# Side-chain changes in a minibinder designed against a staphylococcal DUF6932 protein

The target is a DUF6932 family protein from Staphylococcus, and the sequence used may represent a single domain of it.

Target sequence: MDFDDKGNLIGGILESDLEEVEQYLVLDFPNSITRKRNFEGLKLLIYTLKDLKLIEGVSKLWLDGSFCTNKNNPNDIDIVVLTKPFQEQGNTIFENGIKIRDVFIKHNLDLYFLPDFNVREEEKFEIINNHPGINDIKHFNELIKSEKLEYHAKYWMGQFGYDRLNNHKAIISIEGCELCD

The binder is a 70-residue miniprotein.

Starting binder sequence: SIIEEFLEKLDKMVKEKKSLEEIGEYIKEFIEKNVHGNPELYSLVLRKVLVILFKNLSSDEIKEILDIVD

Backbone model:
């Protein structure tokens, strides 16, 4: 992970894991008084979701904000928790998002929740086959459109892909499968 | 273990609907007495506490308890 001359991470969406985030955004800032604290909050969220048997409902995490810059002492981590739609654990996380957000503010996380509708075609068929309220691909696509769900994903990518001066910055993405261990 | 005994009593207090102040002070005292200076043990205890609180309480009630614990 490298920073540009504005202090922003270089790249668009950087695929990562918790070990890389710890190394490059916590351990590489040995003089920071906030980054370890913030990262402990992130680990607490993940382990709490594991203990609640909900972690399988996480599609991915998008990390952003000043934590994802070269700022020495960011106050928190801005995170979008992308949930698996049409899945019990994912729906439970999304429906309880306000509760989870309110608790984890105390642990230096600024959480947002968004269903992840960027699914492959074969995953759409699996969803349809397992959800009796969805008849076919056309119905699935109409449901997504009527709930404005693609708009929300594009909105968050636009909000996190630029700093306050409209410079490009990376979003760190952690796949849910990287969290299950 | 003392952690398991603590969690069992906490679960009971929450299910018996003890006051949020009583619950928060019980958690705070356990942490101060048994966990102070050990960040890994603190994280373990806190995540187990949060599971009990999430299963039984509203976010406003949890926030009130966590304010007391701090």

The site lies on target helices, in the stretches from Glu40 to Leu52 and from Lys99 to His107. It combines nonpolar residues, including Leu44, Leu52, Ile100, Val103 and Phe104, with charged ones such as Asp51, Lys99, Asp102 and Lys106. The binder faces it with its third and fourth helices and the loop between them.

All structures and binding changes described here are computational predictions, not measurements. Each variant is made from and compared with the baseline, the best design up to that point.

## 1. Phenylalanine 54 to arginine

The first change is binder phenylalanine 54 to arginine. In helix 3, Phe54 nestles among target Thr48, Leu52, Lys99, Ile100, Val103 and Phe104, and its backbone hydrogen-bonds to Lys99.

The variant ranks lower and is discarded. It has no reliably predicted binding position, but a charged group is probably a poor fit for this largely nonpolar pocket.

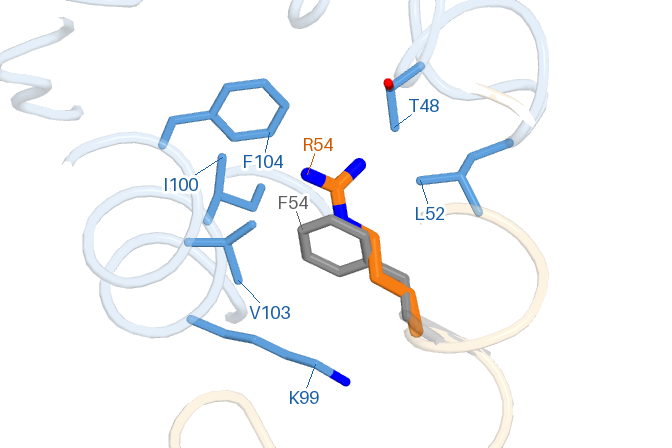
Phenylalanine 54 to arginine, overlaid on the baseline pose near target Leu52, Ile100 and Phe104, with the old side chain gray, the new one orange and target residues blue. Only one of the repeated predictions is pictured each time, with dashes for its possible hydrogen bonds; the description keeps to bonds found in a majority of the models.

## 2. Serine 59 to aspartate

Binder Ser59, in helix 4, rests against target Lys99 and hydrogen-bonds to Asp102. Changing serine 59 to aspartate is predicted to be damaging, so the baseline stands.

The binder's placement becomes uncertain. One plausible cause is repulsion between the new carboxylate and Asp102, despite the nearby positive charge of Lys99.

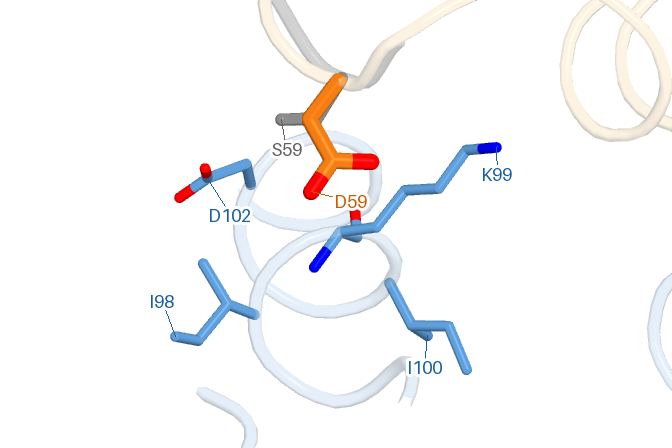
Serine 59 to aspartate, overlaid on the baseline pose beside target Lys99 and Asp102.

## 3. Lysine 63 to tyrosine

Further along helix 4, the change is lysine 63 to tyrosine, at a position where the lysine lies against target Asp102.

This variant ranks below the baseline and is set aside. The model cannot dock it with confidence, perhaps because a bulky, rigid ring is hard to accommodate where a flexible chain lay.

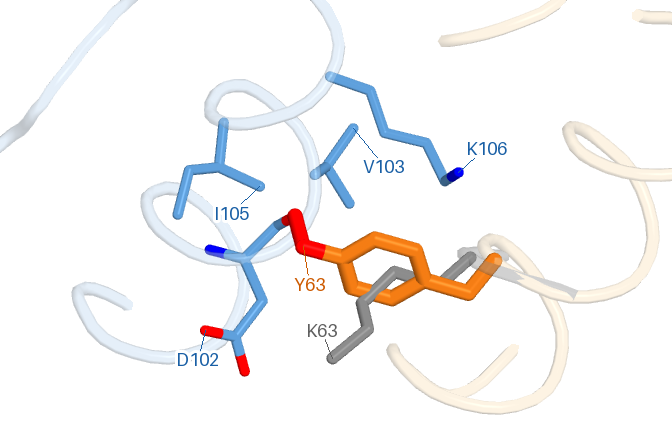
Lysine 63 to tyrosine, with target Asp102, Val103 and Lys106.

## 4. Lysine 55 to isoleucine

Binder Lys55, at the end of helix 3, leans on target Leu52. With the change of lysine 55 to isoleucine, the ranking is essentially unchanged, and lysine is retained.

Ile55 only grazes Leu52. The shorter, branched side chain appears to reach too little of the leucine to profit from being nonpolar.

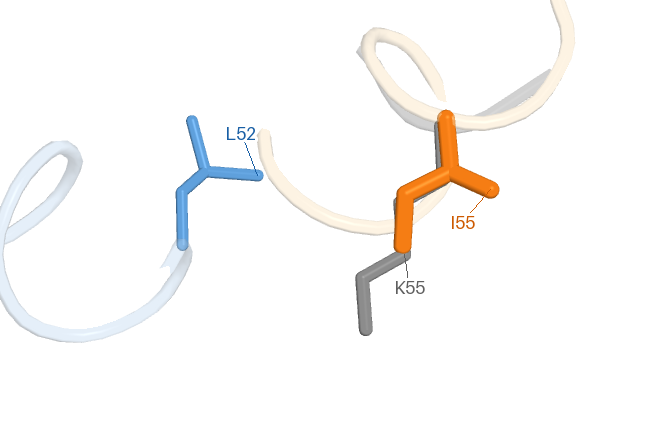
Lysine 55 to isoleucine, with target Leu52.

## 5. Leucine 46 to glutamine and phenylalanine 54 to lysine

This variant combines leucine 46 to glutamine with phenylalanine 54 to lysine, both in helix 3. Binder Leu46 touches target Leu44 and His107, while Phe54 occupies the pocket lined by Leu52, Ile100, Val103 and Phe104.

The pair is predicted to be damaging and is dropped. No dependable complex emerges. Both changes put polar groups against nonpolar surface, and their effects cannot be separated.

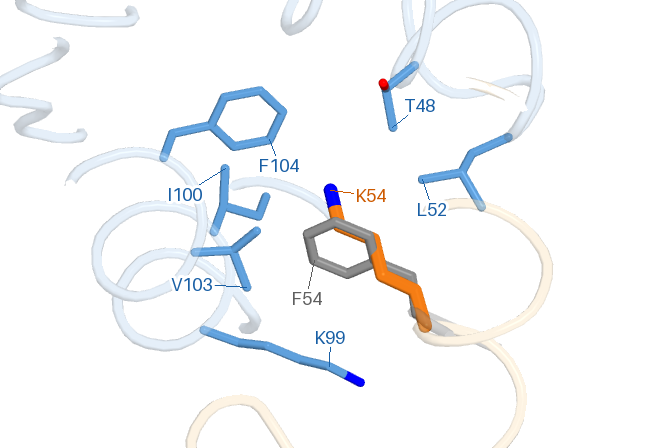
Phenylalanine 54 to lysine, overlaid on the baseline pose among target Leu52, Ile100, Val103 and Phe104.

## 6. Phenylalanine 54 to tyrosine

Changing phenylalanine 54 to tyrosine adds only a hydroxyl to the ring that sits between target Leu52, Ile100, Val103 and Phe104.

The variant ranks lower, and Phe54 stays. Its binding geometry is unresolved, suggesting that aromatic character is not enough: the pocket may lack room or a hydrogen-bond partner for the hydroxyl.

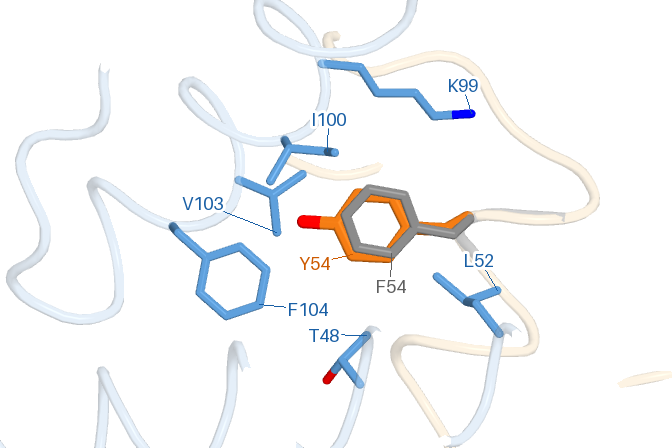
Phenylalanine 54 to tyrosine, overlaid on the baseline pose among target Thr48, Leu52, Ile100 and Phe104.

## 7. Lysine 55 to methionine and serine 59 to glutamate

Here lysine 55 to methionine accompanies serine 59 to glutamate. The binder's lysine contacts target Leu52, and its serine contacts Lys99 and hydrogen-bonds to Asp102.

Together the changes rank lower, and neither is kept. The model finds no convincing arrangement. An acid near Asp102 is again a suspect, as in variant 2, although the methionine may also contribute.

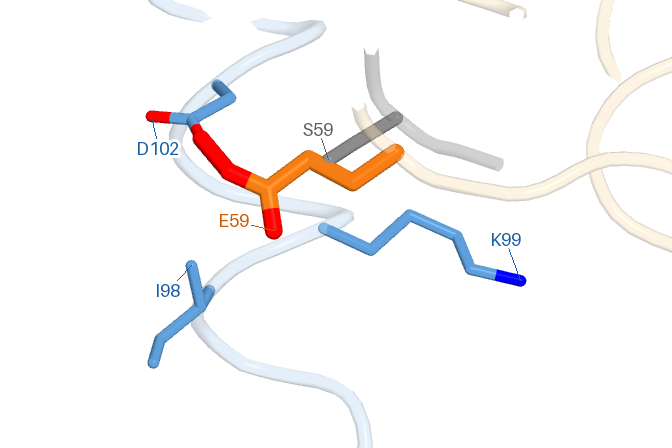
Serine 59 to glutamate, with target Ile98, Lys99 and Asp102.

## 8. Serine 43 to methionine

Binder Ser43, in helix 3, makes only glancing contact with target Leu44. The change of serine 43 to methionine ranks far higher, and this variant becomes the baseline.

Met43 extends across target Glu40, Lys43, Leu44 and Tyr47, and binder Lys48 now lies against its salt-bridge partner, Asp51. The long, flexible side chain probably covers surface that serine cannot reach, including the leucine, the tyrosine ring and the hydrocarbon portions of the charged residues.

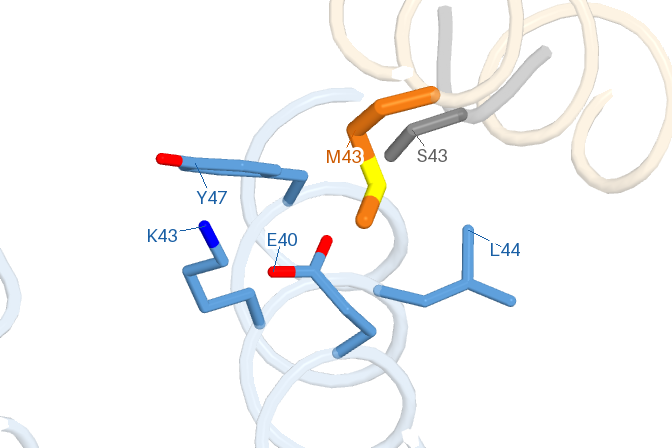
Serine 43 to methionine, with target Glu40, Lys43, Leu44 and Tyr47.

## 9. Lysine 63 to tyrosine with Met43 present

Lysine 63 to tyrosine is now made on the new baseline, where Lys63 still touches target Asp102. It is predicted to be damaging and is not adopted.

Tyr63 meets target Lys106 instead of Asp102, and binder Lys48 loses its close packing with Asp51. The ring may be too large here, subtly disturbing how the helices sit.

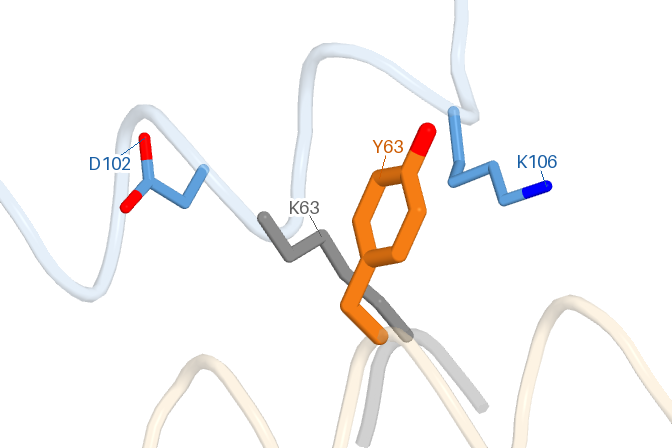
Lysine 63 to tyrosine, with target Asp102 and Lys106.

## 10. Arginine 47 to methionine

Binder Arg47, in helix 3, lies along target Tyr47 and forms a salt bridge with Asp51. The change of arginine 47 to methionine ranks far lower, leaving the baseline in place.

No trustworthy pose is obtained. Methionine preserves much of the length but cannot pair with the aspartate, which may account for part of the decline.

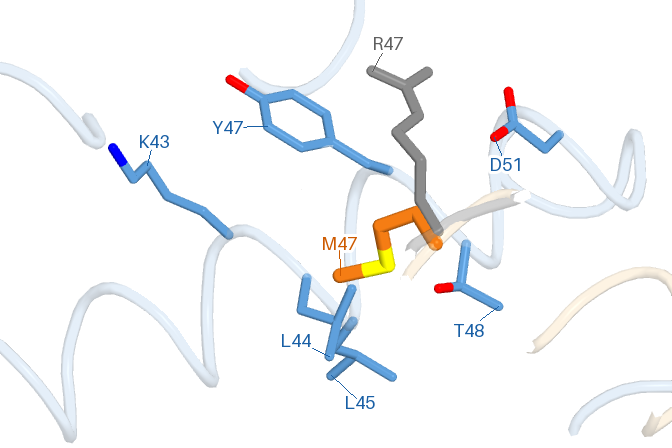
Arginine 47 to methionine, overlaid on the baseline pose near target Leu44, Tyr47 and Asp51.

## 11. Valine 51 to serine and serine 59 to alanine

Valine 51 to serine, in helix 3, is paired with serine 59 to alanine, in helix 4. In the current baseline, binder Val51 touches target Asp51 and Leu52, and Ser59 touches Lys99.

The combination is predicted to be advantageous, and both changes enter the baseline. The new residues keep the same neighbors, while binder Lys63 gains contact with target Lys106. Serine may suit the adjacent aspartate, and alanine generally favors helices, but the contacts give no clear explanation and neither change can be credited alone.

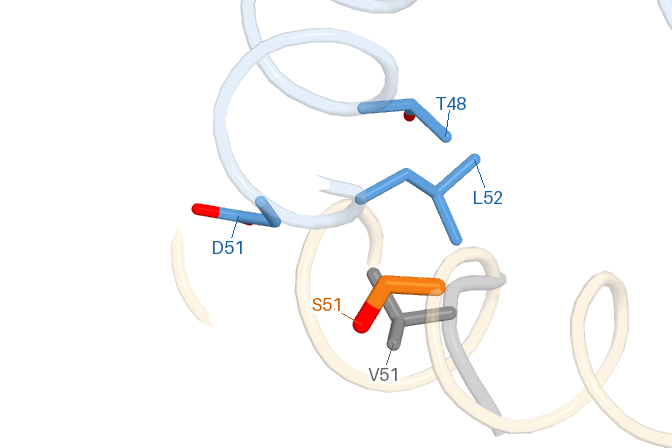
Valine 51 to serine, with target Thr48, Asp51 and Leu52.

## 12. Lysine 63 to valine

Binder Lys63 now contacts both Asp102 and Lys106 of the target. Changing lysine 63 to valine ranks higher and gives the next baseline.

Val63 keeps only the Lys106 contact. It removes a positive charge beside that lysine and plausibly fits against its hydrocarbon stem. Tyrosine also gives up Asp102 for Lys106 yet ranks lower, so compact size seems to matter.

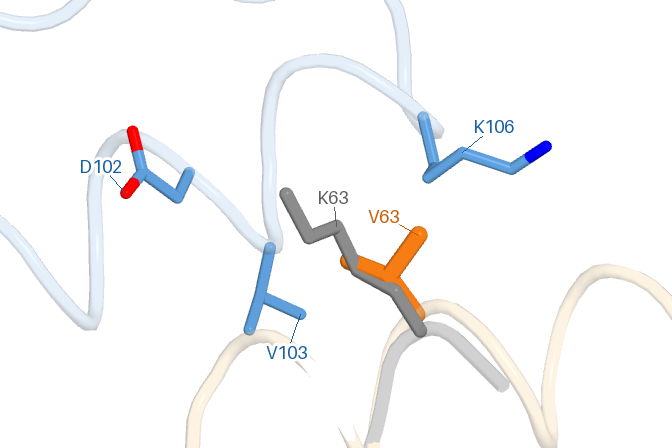
Lysine 63 to valine, with target Asp102, Val103 and Lys106.

## 13. Arginine 47 to tyrosine and leucine 50 to isoleucine

This variant carries arginine 47 to tyrosine and leucine 50 to isoleucine. Binder Arg47 engages target Tyr47 and Asp51, and Leu50, a turn along helix 3, rests on Leu44.

The pair is predicted to be strongly damaging and is rejected. The binder shifts position, neither new residue holds a consistent target contact, and Phe54 loses Thr48, Val103 and Phe104. The changes probably upset the seating of helix 3 as a whole.

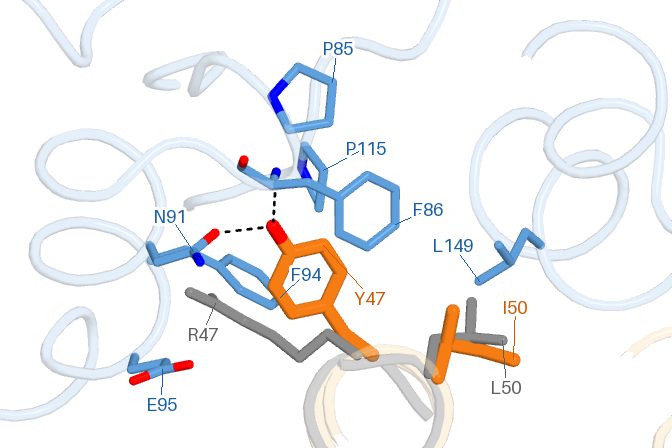
Arginine 47 to tyrosine and leucine 50 to isoleucine, with the old binder overlaid on the new pose and target Phe86, Phe94 and Pro115 drawn.

## 14. Arginine 47 to glycine

Arginine 47 to glycine removes the binder side chain that spans target Tyr47 and Asp51. The variant ranks lower, and arginine remains.

Gly47 merely brushes target Leu44, Thr48 and Asp51, although binder Lys48 gains a backbone hydrogen bond to Asp51. This apparently does not offset the missing side chain, and glycine may also weaken the helix.

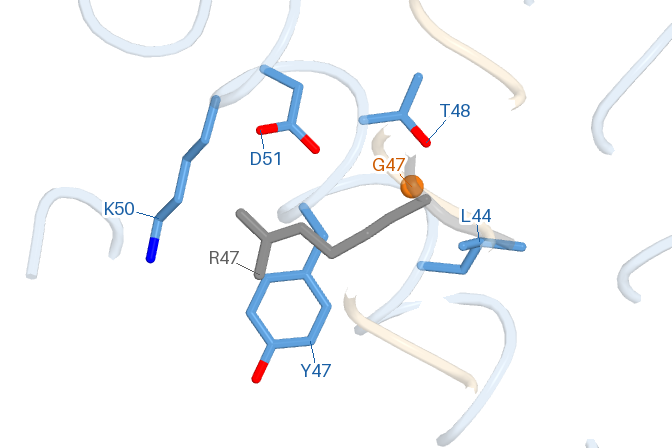
Arginine 47 to glycine, with target Leu44, Tyr47, Thr48 and Asp51.

## 15. Arginine 47 to valine and leucine 50 to isoleucine

Arginine 47 to valine is combined with leucine 50 to isoleucine, replacing the binder residues that meet target Tyr47 and Asp51, and Leu44, respectively.

The pair is predicted to be tolerated, ranking about level with the baseline, which is retained. Val47 touches Tyr47 and Asp51, and Ile50 reaches Leu44 and Thr48. Binder Ser51 gains a hydrogen bond to Asp51 and Met43 gains contact with Lys43, but Phe54 loses Thr48, Val103 and Phe104.

Gains and losses seem to cancel, so the Arg47 salt bridge is not indispensable. Because variant 13 also contains Ile50, its much lower rank points to tyrosine at position 47, at least in this pairing.

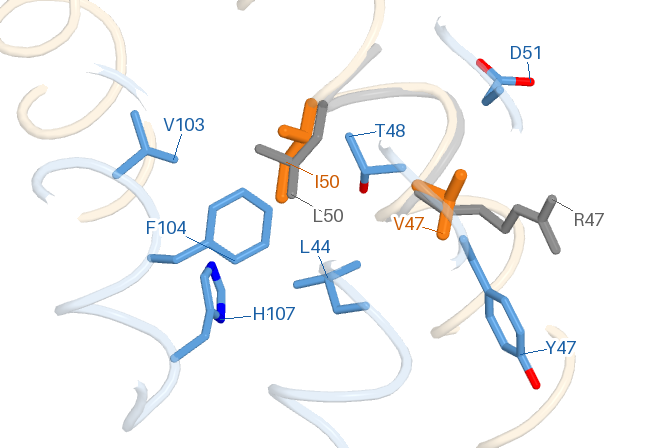
Arginine 47 to valine and leucine 50 to isoleucine, with target Leu44, Tyr47, Thr48 and Asp51.

## 16. Phenylalanine 54 to glutamine

Phenylalanine 54 to glutamine places a neutral amide where the binder's ring contacts target Thr48, Leu52, Lys99, Ile100, Val103 and Phe104.

The variant ranks far lower and is not carried forward. Its position on the target cannot be assigned with confidence. Even without a charge, a polar side chain seems unable to replace the ring's nonpolar packing.

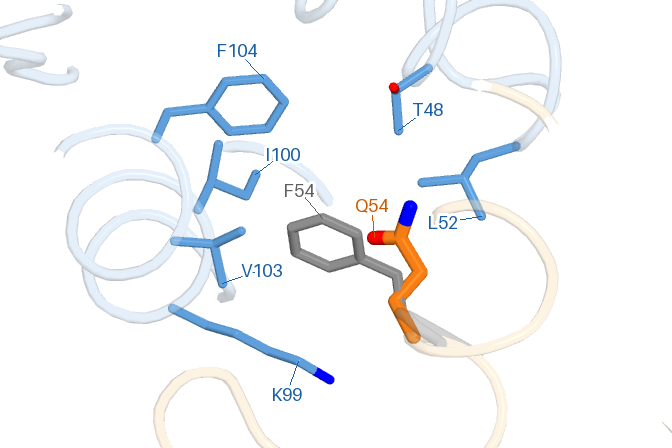
Phenylalanine 54 to glutamine, overlaid on the baseline pose among target Leu52, Ile100, Val103 and Phe104.

## The final design and what the site favors

Variant 12 is the best design overall. It carries serine 43 to methionine, valine 51 to serine, serine 59 to alanine and lysine 63 to valine, ranks far above the starting binder and has a confidently predicted interface.

Final binder sequence: SIIEEFLEKLDKMVKEKKSLEEIGEYIKEFIEKNVHGNPELYMLVLRKVLSILFKNLSADEIVEILDIVD

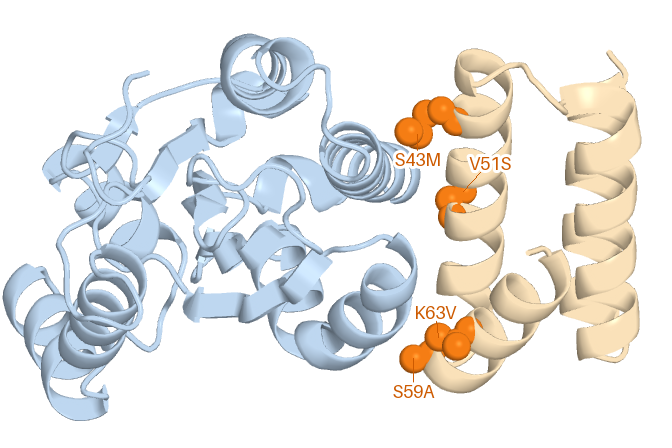
The final complex, with the target pale blue, the binder pale orange and side chains that differ from the start as orange spheres.

The predictions favor a nonpolar core along helix 3. Phenylalanine suits binder position 54, in the pocket formed by target Leu52, Ile100, Val103 and Phe104, where every polar or charged replacement tried, even tyrosine, ranks lower. A long nonpolar side chain at position 43, methionine here, gives the largest predicted gain by reaching target Glu40, Leu44 and Tyr47. Binder Leu46 and Leu50 also cover Leu44.

Around this core, binder Arg47 and Lys48 pair with target Asp51, and binder Asp67 and Asp70 pair with Lys106, although only Arg47 is probed by changes. Arginine is the preferred choice at position 47, with valine tolerated alongside Ile50. Methionine, glycine and, in combination with Ile50, tyrosine are disfavored there. Position 55 accepts lysine or isoleucine.

Elsewhere, the predictions favor small residues: serine at position 51 together with alanine at 59, and valine at 63 against target Lys106. They argue against an acid at position 59, close to target Asp102, and against a bulky ring at 63.